# Changes to a minibinder against an MPN domain-containing protein

The target was a bacterial MPN domain-containing protein.

Target sequence: MKWNNVRSDIRALSLGSIASNWSAFDVLELLNFTQHEPIVLFGGLVRKAISEHLSTKNVELGGLLLGNVISNKDLIDGIVAIKITQAVPSQTFKSSCVSLSMDANVWQDANIHGDATNFVVGWYHSHPNLGAFFSGTDRSTQKNFFTNSYSLGLVVDPIRKEERWFRGSESVELSADNILRTIDGLALV

Starting binder sequence: MTMGELLKGAKKVNDREAKRELYEQVAEVVEAAKDEDPETAADVRFLGEIVVALARRKLEEVERRR

Folding the sequences together gives this model.
Amino acid sequence: MKWNNVRSDIRALSLGSIASNWSAFDVLELLNFTQHEPIVLFGGLVRKAISEHLSTKNVELGGLLLGNVISNKDLIDGIVAIKITQAVPSQTFKSSCVSLSMDANVWQDANIHGDATNFVVGWYHSHPNLGAFFSGTDRSTQKNFFTNSYSLGLVVDPIRKEERWFRGSESVELSADNILRTIDGLALV
Amino acid sequence: MTMGELLKGAKKVNDREAKRELYEQVAEVVEAAKDEDPETAADVRFLGEIVVALARRKLEEVERRR
């Protein structure tokens, strides 16, 4: 509650963009792939930043995920994709703690930089050498502070090289099939 | 060629050359949309990122099964 950030507009894919570039069958195929859960676009620069941050110490570390949300314009609650564009590391660490509390400065930084295209879409944290599981404390954090249907929870074990993804206030786990590791910049080799 | 056609191609990627060719075609579609209004150009780039990511995952699946 006290850490709610500015809610930016969720960007809807326009019918014009869909019609000009994708057929109705292509849209239906994409929606069938994600039938009950959105796609998460997990960019290379964000992945690198998170990996580097979470590997600095063998303790629980974490931060916020910034990005935007793409929805179907005809179905307001129909989230198609959640794009992660930035990681904001928490400046507060709890050595050997199995839970992470977000400090107010991380939320203030997100609000200062937030806009319609770059707002808080979730959080991440590490469980070094414990496995990538969502603890009862993690579920409470998600339920209390990450309550939008698009709000992501990412847990990483940087030692075992494991990650698991959760969405919404009830921490429903997303399949690895929903996580698309994108390449930043389409000037591709 | 449309981004939807490239999506279909992404599902059929079975070697590195096919993936590279698809990436080049996606880049061409994104470049062609560059002079559209900013929202349309951004949408085409966004859809292109999805196609590229799916093609990469498909190739990884194919190579894992070999």
């Amino acid at each position: 509650m006290k850490w709610n950030n500015v809610r930016s507009d969720i960007r809807a894919l326009s019918l014009g963009s869909i019609a000009s570039n994708w057929s109705a069958f292509d849209v239906l195929e994409l929606l069938n792939f994600t039938q009950h859960e959105p796609i998460v676009l997990f960019g290379g620069l964000v992945r690198k930043a998170i990996s580097e941050h979470l590997s600095t110490k063998n303790v629980e570390l974490g931060g916020l995920l910034l990005g935007n949300v793409i929805s179907n314009k005809d179905l307001i609650d129909g989230i198609v994709a959640i794009k992660i564009t930035q990681a904001v590391p928490s400046q507060t660490f709890k050595s050997s703690c199995v839970s992470l509390s977000m400090d107010a400065n991380v939320w203030q930084d997100a609000n200062i930089h937030g806009d319609a295209t770059n707002f808080v879409v979730g959080w991440y944290h590490s469980h070094p050498n414990l496995g990538a599981f969502f603890s009862g404390t993690d579920r409470s954090t998600q339920k209390n502070f990450f309550t939008n249907s698009y709000s992501l929870g990412l847990v990483v074990d940087p030692i075992r090289k494991e990650e698991r993804w959760f969405r919404g206030s009830e921490s429903v786990e997303l399949s690895a099939d929903n996580i698309l590791r994108t390449i930043d910049g389409l000037a591709l080799v | 060629m449309t981004m939807g056609e490239l999506l279909k191609g992404a599902k059929k990627v079975n070697d590195r050359e096919a993936k590279r060719e698809l990436y080049e075609q996606v880049a061409e579609v994104v470049e062609a949309a560059k002079d559209e209004d900013p929202e349309t150009a951004a949408d085409v780039r966004f859809l292109g990122e999805i196609v590229v990511a799916l093609a990469r995952r498909k190739l990884e699946e194919v190579e894992r099964r070999r």

All structures and binding effects described here were computed, not measured.

## Trial 1: Methionine 3 to isoleucine

The binder bearing methionine 3 to isoleucine was predicted to perform like the starting design, which remained the template, the base for further changes. This first-helix position kept its contact with target Trp22 but lost Asn21, and binder Gly4 lost its backbone hydrogen bond to Asn21. New contacts with target Phe25 and Ile39 may have compensated.

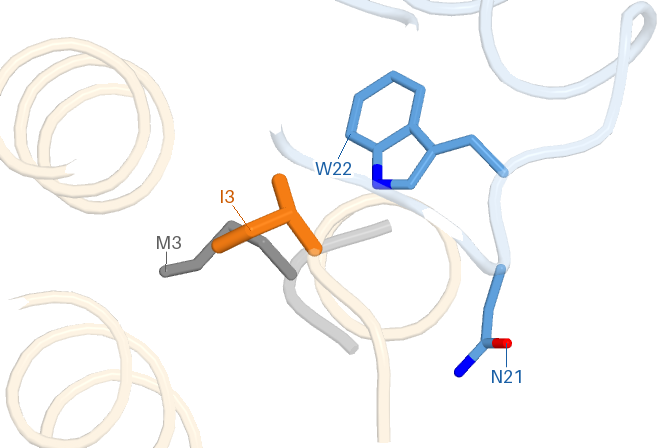
Methionine 3 (gray) to isoleucine (orange), with target Asn21 and Trp22 (blue). Throughout, dashed lines are the polar contacts of just the one model drawn; only those that persist from model to model count as bonds in the text.

## Trial 2: Tyrosine 23 to arginine, aspartate 43 to tyrosine, arginine 45 to lysine, leucine 54 to glutamate

Predicted binding for this four-change variant was weaker than the template's, and it could not be placed reliably. Binder Tyr23 and Leu54 had rested against target Ile183 and Leu180, so charges may have suited those nonpolar spots poorly. Asp43's salt bridge to target Arg11 was also removed, and no single change could be blamed.

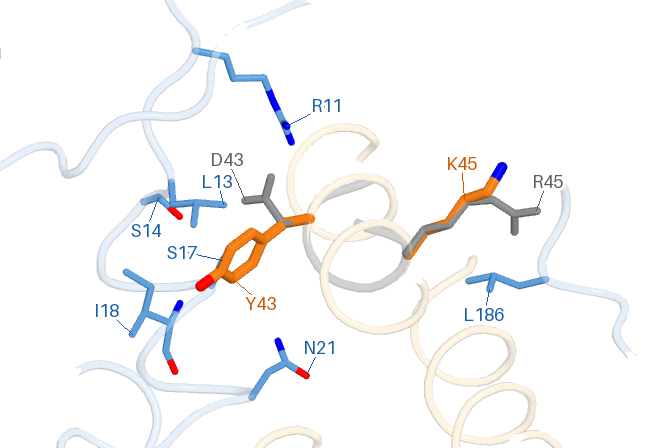
Aspartate 43 to tyrosine and arginine 45 to lysine, overlaid on the template's pose near target Arg11, Ser17 and Leu186.

## Trial 3: Arginine 57 to tyrosine

For arginine 57 to tyrosine, the computed result was a loss in binding, with an uncertain pose. From the binder's third helix, arginine had touched target Phe33 and hydrogen-bonded to the backbone of Asp177. A rigid ring presumably could not reproduce that flexible reach.

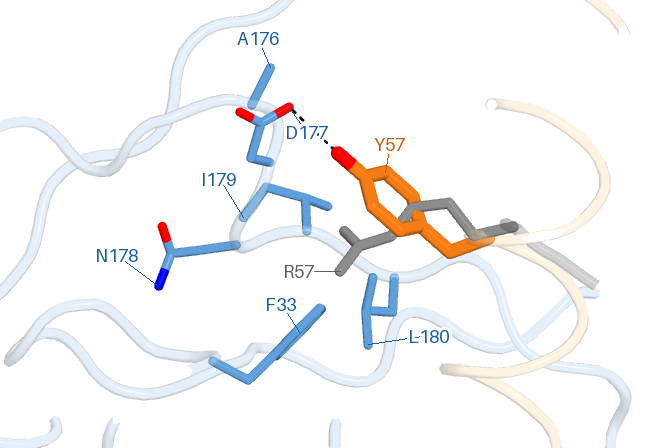
Arginine 57 to tyrosine, with target Phe33 and Asp177.

## Trial 4: Leucine 7 to glutamine, tyrosine 23 to arginine, aspartate 43 to serine, leucine 47 to phenylalanine

The binder bearing these changes underperformed the template in the prediction and had no dependable placement. Both leucines had lain against target Trp22. Making one polar and the other bulkier may have disturbed that patch, though the changes at 23 and 43 could also have been responsible.

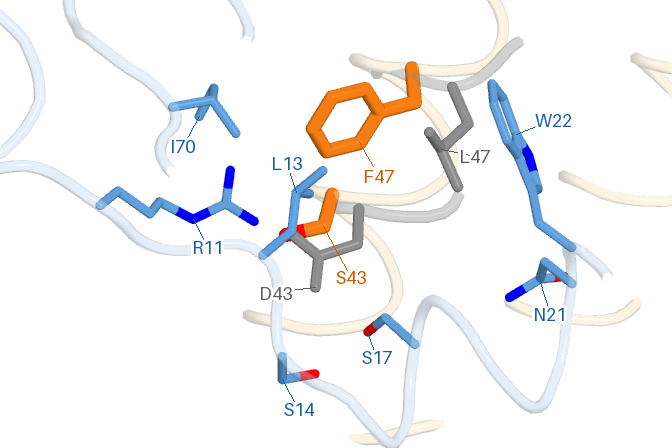
Aspartate 43 to serine and leucine 47 to phenylalanine, overlaid on the template's pose near target Arg11, Ser17 and Trp22.

## Trial 5: Arginine 45 to glycine

With arginine 45 to glycine, expected binding was on par with the template's, and the template stayed. This third-helix arginine had no consistent partner, and glycine only grazed target Leu188, so there was apparently little to lose.

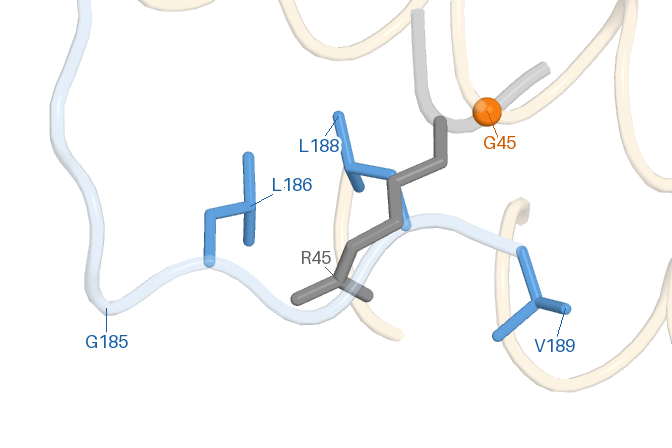
Arginine 45 to glycine, with target Leu186 and Leu188.

## Trial 6: Glutamate 49 to serine

For glutamate 49 to serine, the result was a predicted loss in binding and an unresolved pose. Glutamate had formed a salt bridge from the third helix to Lys83, on a target strand. Serine, short and uncharged, could not supply that pairing.

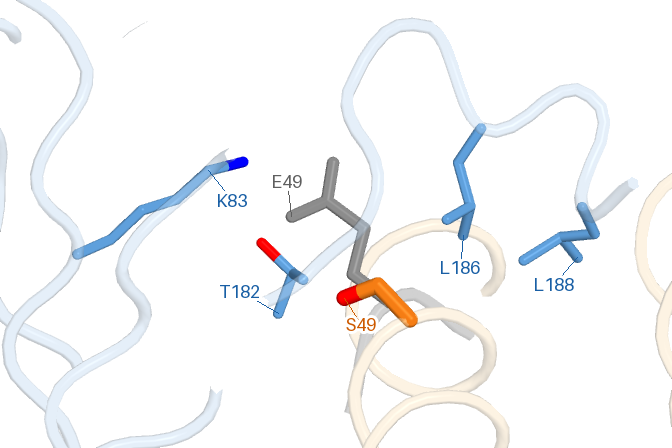
Glutamate 49 to serine, with target Lys83 and Leu186.

## Trial 7: Alanine 53 to isoleucine

The binder bearing alanine 53 to isoleucine was computed to underperform the template, without a trustworthy pose. Alanine's methyl group had sat against Leu180 on a target strand. A larger, branched side chain probably lacked room there, however well its nonpolar chemistry matched.

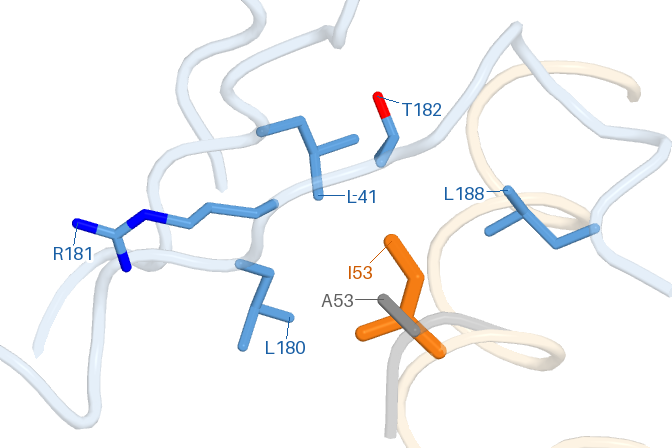
Alanine 53 to isoleucine, with target Leu41 and Leu180.

## Trial 8: Aspartate 43 to threonine

With aspartate 43 to threonine, predicted binding was far stronger, and this variant became the template. From the third helix, aspartate had salt-bridged target Arg11, hydrogen-bonded to Ser17 and touched Leu13. Threonine traded all of that for contact with Ile18.

Elsewhere, binder Leu7 gained target Glu29 and Leu30, and Lys11 reached Phe33. Binder Arg56 no longer sat near the like-charged target Arg47, while Arg57 lost Phe33. Threonine's methyl group plausibly suited Ile18 and let the binder settle differently: a salt bridge is not always the best use of a position.

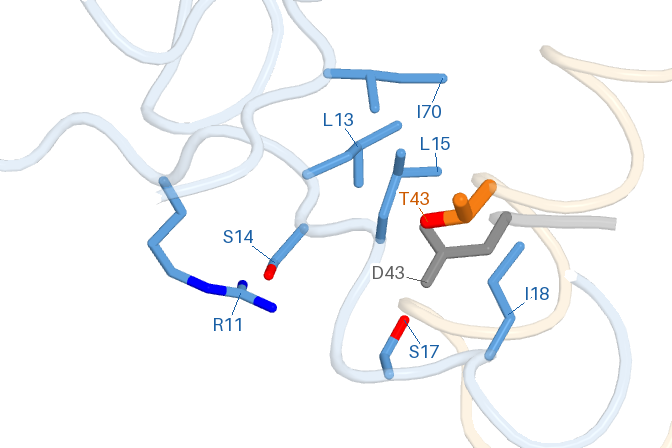
Aspartate 43 to threonine, with target Arg11, Ser17 and Ile18.

## Trial 9: Alanine 27 to valine

For alanine 27 to valine, the modelled result was a loss in binding against the new template. In the second helix, alanine had nestled against target Leu188, which valine only brushed. Binder Val30 also lost target Leu186. Despite small gains elsewhere, the extra bulk seemed to displace the target's tail.

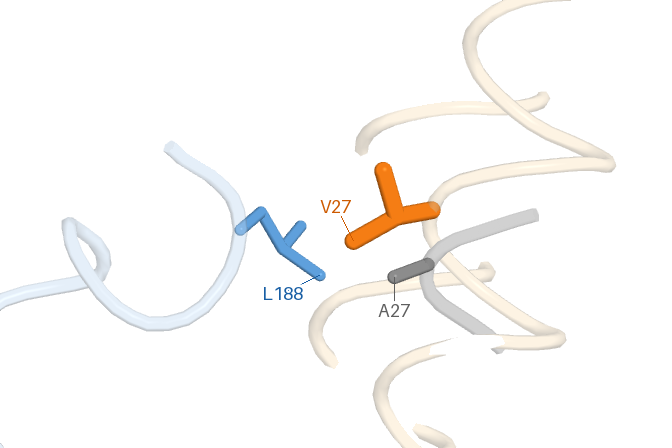
Alanine 27 to valine, with target Leu188.

## Trial 10: Isoleucine 50 to phenylalanine

The binder bearing isoleucine 50 to phenylalanine fell far below the template in predicted binding and could not be positioned with confidence. Isoleucine had fitted against Leu30 on a target helix and Leu41 on a strand. That space was probably too tight for an aromatic ring.

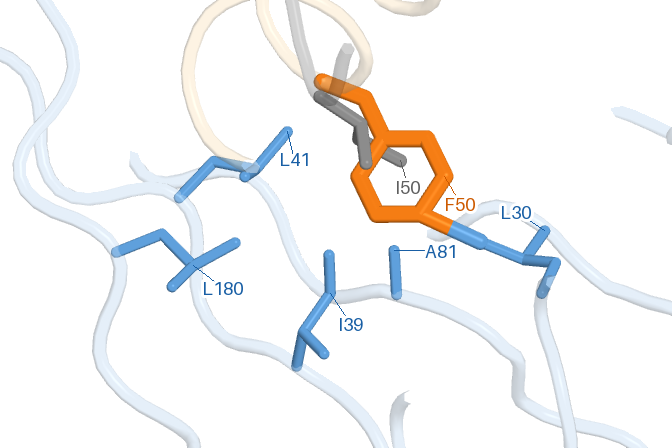
Isoleucine 50 to phenylalanine, with target Leu30, Ile39 and Leu41.

## Trial 11: Glutamate 49 to glutamine

With glutamate 49 to glutamine, computed binding was far weaker than the template's, and the pose was uncertain. Glutamine preserves glutamate's size but drops its charge. Together with the serine result, this suggested that target Lys83 needed a negative partner, not merely a polar one.

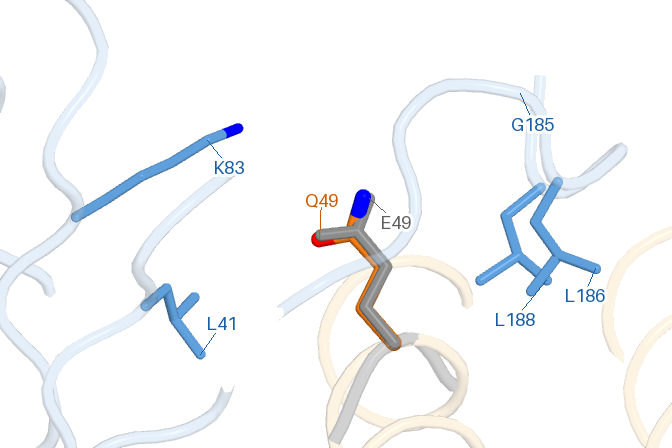
Glutamate 49 to glutamine, with target Lys83 and Leu41.

## Trial 12: Glutamate 39 to alanine

For glutamate 39 to alanine, the result was a loss in predicted binding. Early in the third helix, glutamate had leaned on target Ser17, whereas alanine only skimmed Leu13. Binder Thr43 gained target Leu13, but Leu7 lost Glu29. The shorter side chain may have left this edge less supported.

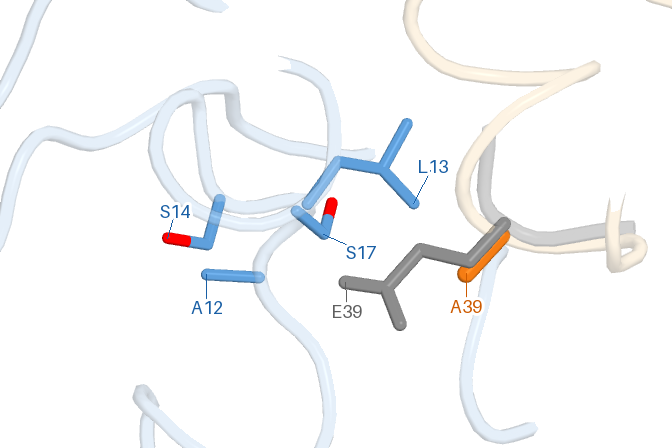
Glutamate 39 to alanine, with target Leu13 and Ser17.

## Trial 13: Leucine 7 to tyrosine, threonine 43 to glutamate, valine 52 to tryptophan, arginine 56 to glutamine

The binder bearing these changes was predicted to underperform the template by a wide margin. Tyr7 kept target Trp22, reached Asp26 and hydrogen-bonded to Glu29, but lost Leu30. Trp52 touched target Leu186, as valine had. Gln56 lacked arginine's hydrogen bond to the backbone of target Arg181.

Glu43 abandoned target Ile18 for Leu13 and Ser17, resembling the original aspartate. That reversal was a plausible contributor, but it was not tested alone.

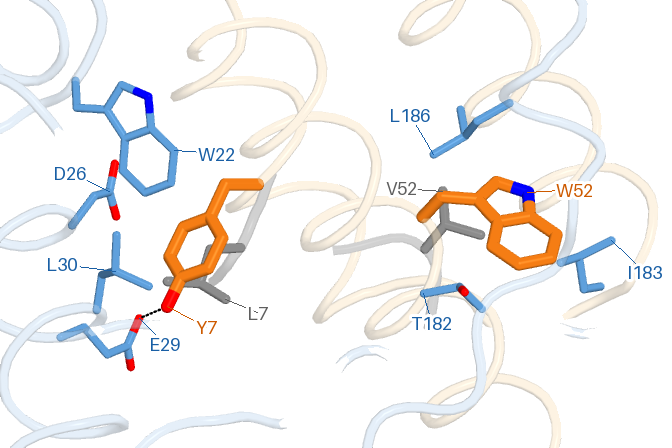
Leucine 7 to tyrosine and valine 52 to tryptophan, with target Trp22, Glu29 and Leu186.

## Trial 14: Methionine 3 to isoleucine

With methionine 3 to isoleucine, now alongside Thr43, expected binding was on par with the template's, and the change was not kept. Either side chain touched target Trp22. Binder Lys8 gained a salt bridge to target Asp26, while Leu7 lost Glu29, perhaps an even exchange.

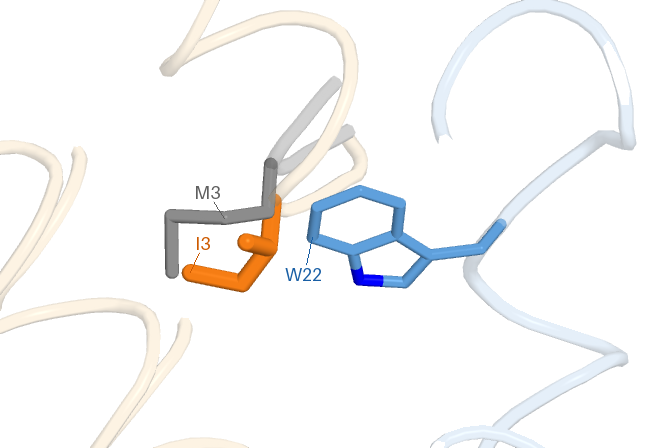
Methionine 3 to isoleucine, with target Trp22.

## Trial 15: Arginine 45 to tyrosine

For arginine 45 to tyrosine, the computed result was parity in binding, leaving the template unchanged. Tyrosine removed a positive charge near target Lys83 and touched Leu186, but binder Arg56 again approached target Arg47. Like glycine, it suggested a tolerant position.

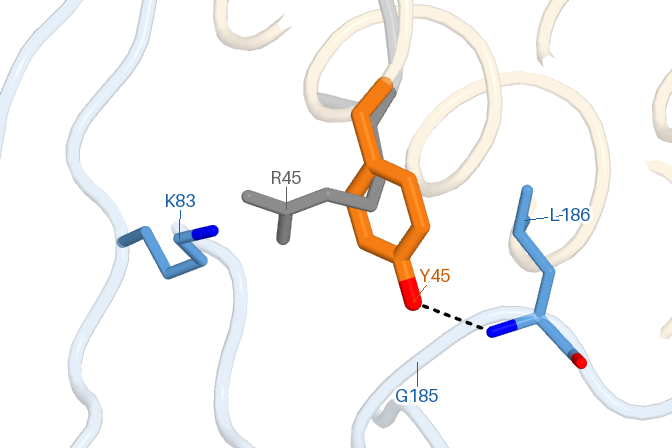
Arginine 45 to tyrosine, with target Lys83 and Leu186.

## Trial 16: Glutamate 39 to histidine

The binder bearing glutamate 39 to histidine underperformed the template in modelled binding. Histidine only brushed target Arg11 and Leu13, and binder Val30 lost target Leu186. Like alanine, it gave up both the negative charge and the Ser17 contact, either of which may have mattered.

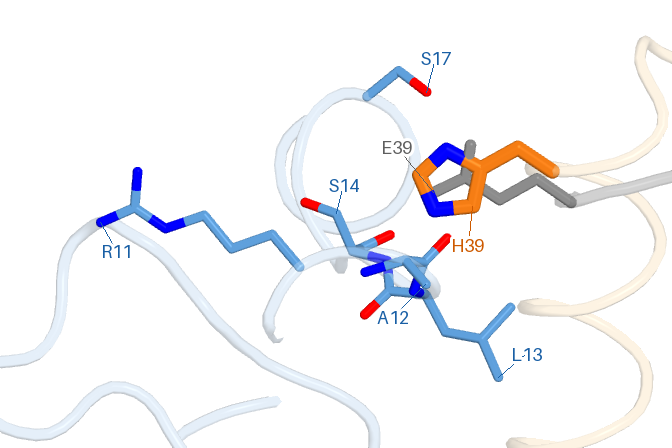
Glutamate 39 to histidine, with target Arg11, Leu13 and Ser17.

## Trial 17: Glutamate 61 to arginine

With glutamate 61 to arginine, predicted binding was stronger, and the variant became the template. Late in the third helix, glutamate had found no stable partner. Arginine formed a salt bridge with target Asp177, and binder Lys8 picked up target Phe25. Offering an opposite charge to that acidic residue likely explained the gain.

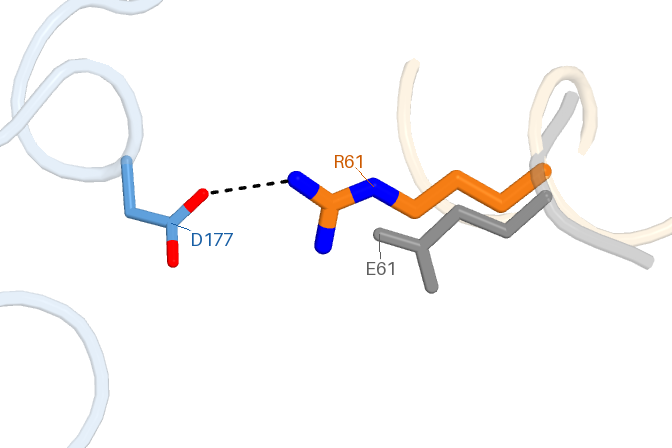
Glutamate 61 to arginine, with target Asp177.

## Trial 18: Leucine 7 to phenylalanine, lysine 8 to arginine, arginine 45 to alanine, phenylalanine 46 to methionine

For these four changes, the result was a predicted gain in binding, and all were kept. Phe7 retained target Glu29 and Leu30 and exchanged Phe33 for Trp22. Arg8 traded contacts with target Phe25 and Glu29 for a salt bridge to Asp26. Position 45 remained without a partner.

Met46 kept target Leu41, Ile70 and Lys83 and added Asn68, but touched less of the target than phenylalanine had. Binder Met3 gained backbone hydrogen bonds to target Asn21, while Glu39 lost Ser17, so that contact was apparently dispensable here. No individual change could be credited.

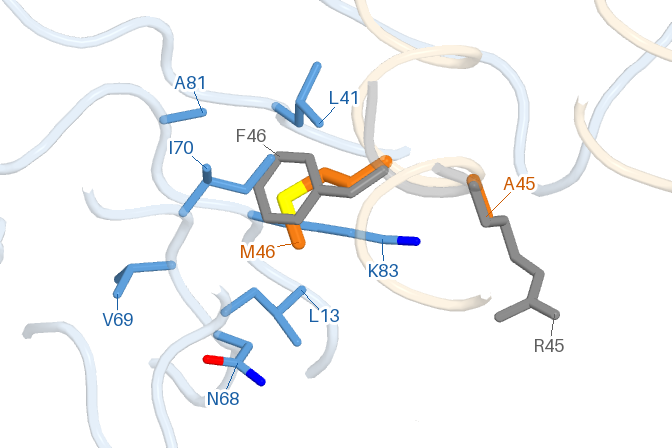
Phenylalanine 46 to methionine and arginine 45 to alanine, with target Leu41, Asn68, Ile70 and Lys83.

## The final design and what the target favored

The trial 18 variant was the best overall, with far stronger predicted binding than the start and a confidently modelled interface. It carried Phe7, Arg8, Thr43, Ala45, Met46 and Arg61.

Final binder sequence: MTMGELFRGAKKVNDREAKRELYEQVAEVVEAAKDEDPETAATVAMLGEIVVALARRKLERVERRR

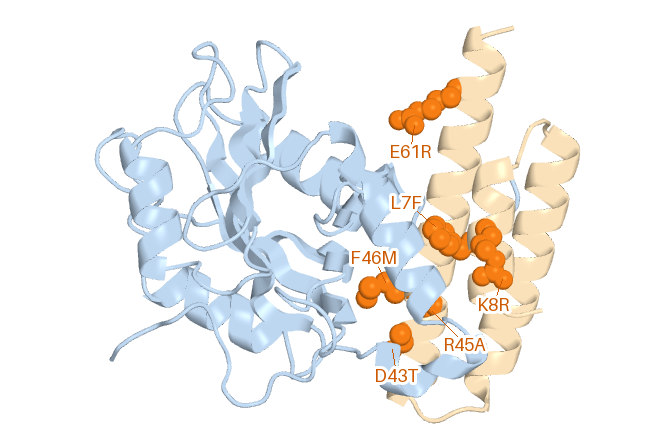
The final complex, with the target pale blue, the binder pale orange and side chains differing from the start as orange spheres.

The predictions favored a closely fitted, largely nonpolar face on the binder's third helix: Thr43 against target Ile18, Met46 and Ile50 against Leu41, Leu47 against Trp22, and Ala53 and Leu54 against Leu180. The first helix covered target Trp22 and Leu30 with Phe7, though that residue and Met46 were supported only as part of a group.

Around this face, the predictions favored a negative charge at binder position 49 for target Lys83, and arginines at 57 and 61 for the backbone and side chain of Asp177. Binder Arg8 and Lys11 paired with target Asp26 and Glu29, and Arg56 bonded to the backbone of Arg181, although none was tested alone.

Position 45 tolerated very different side chains, and position 3 accepted methionine or isoleucine. The predictions argued against added bulk at 27, 50 and 53, an acidic residue at 43, replacing Glu39 or Arg57, and neutralizing Glu49.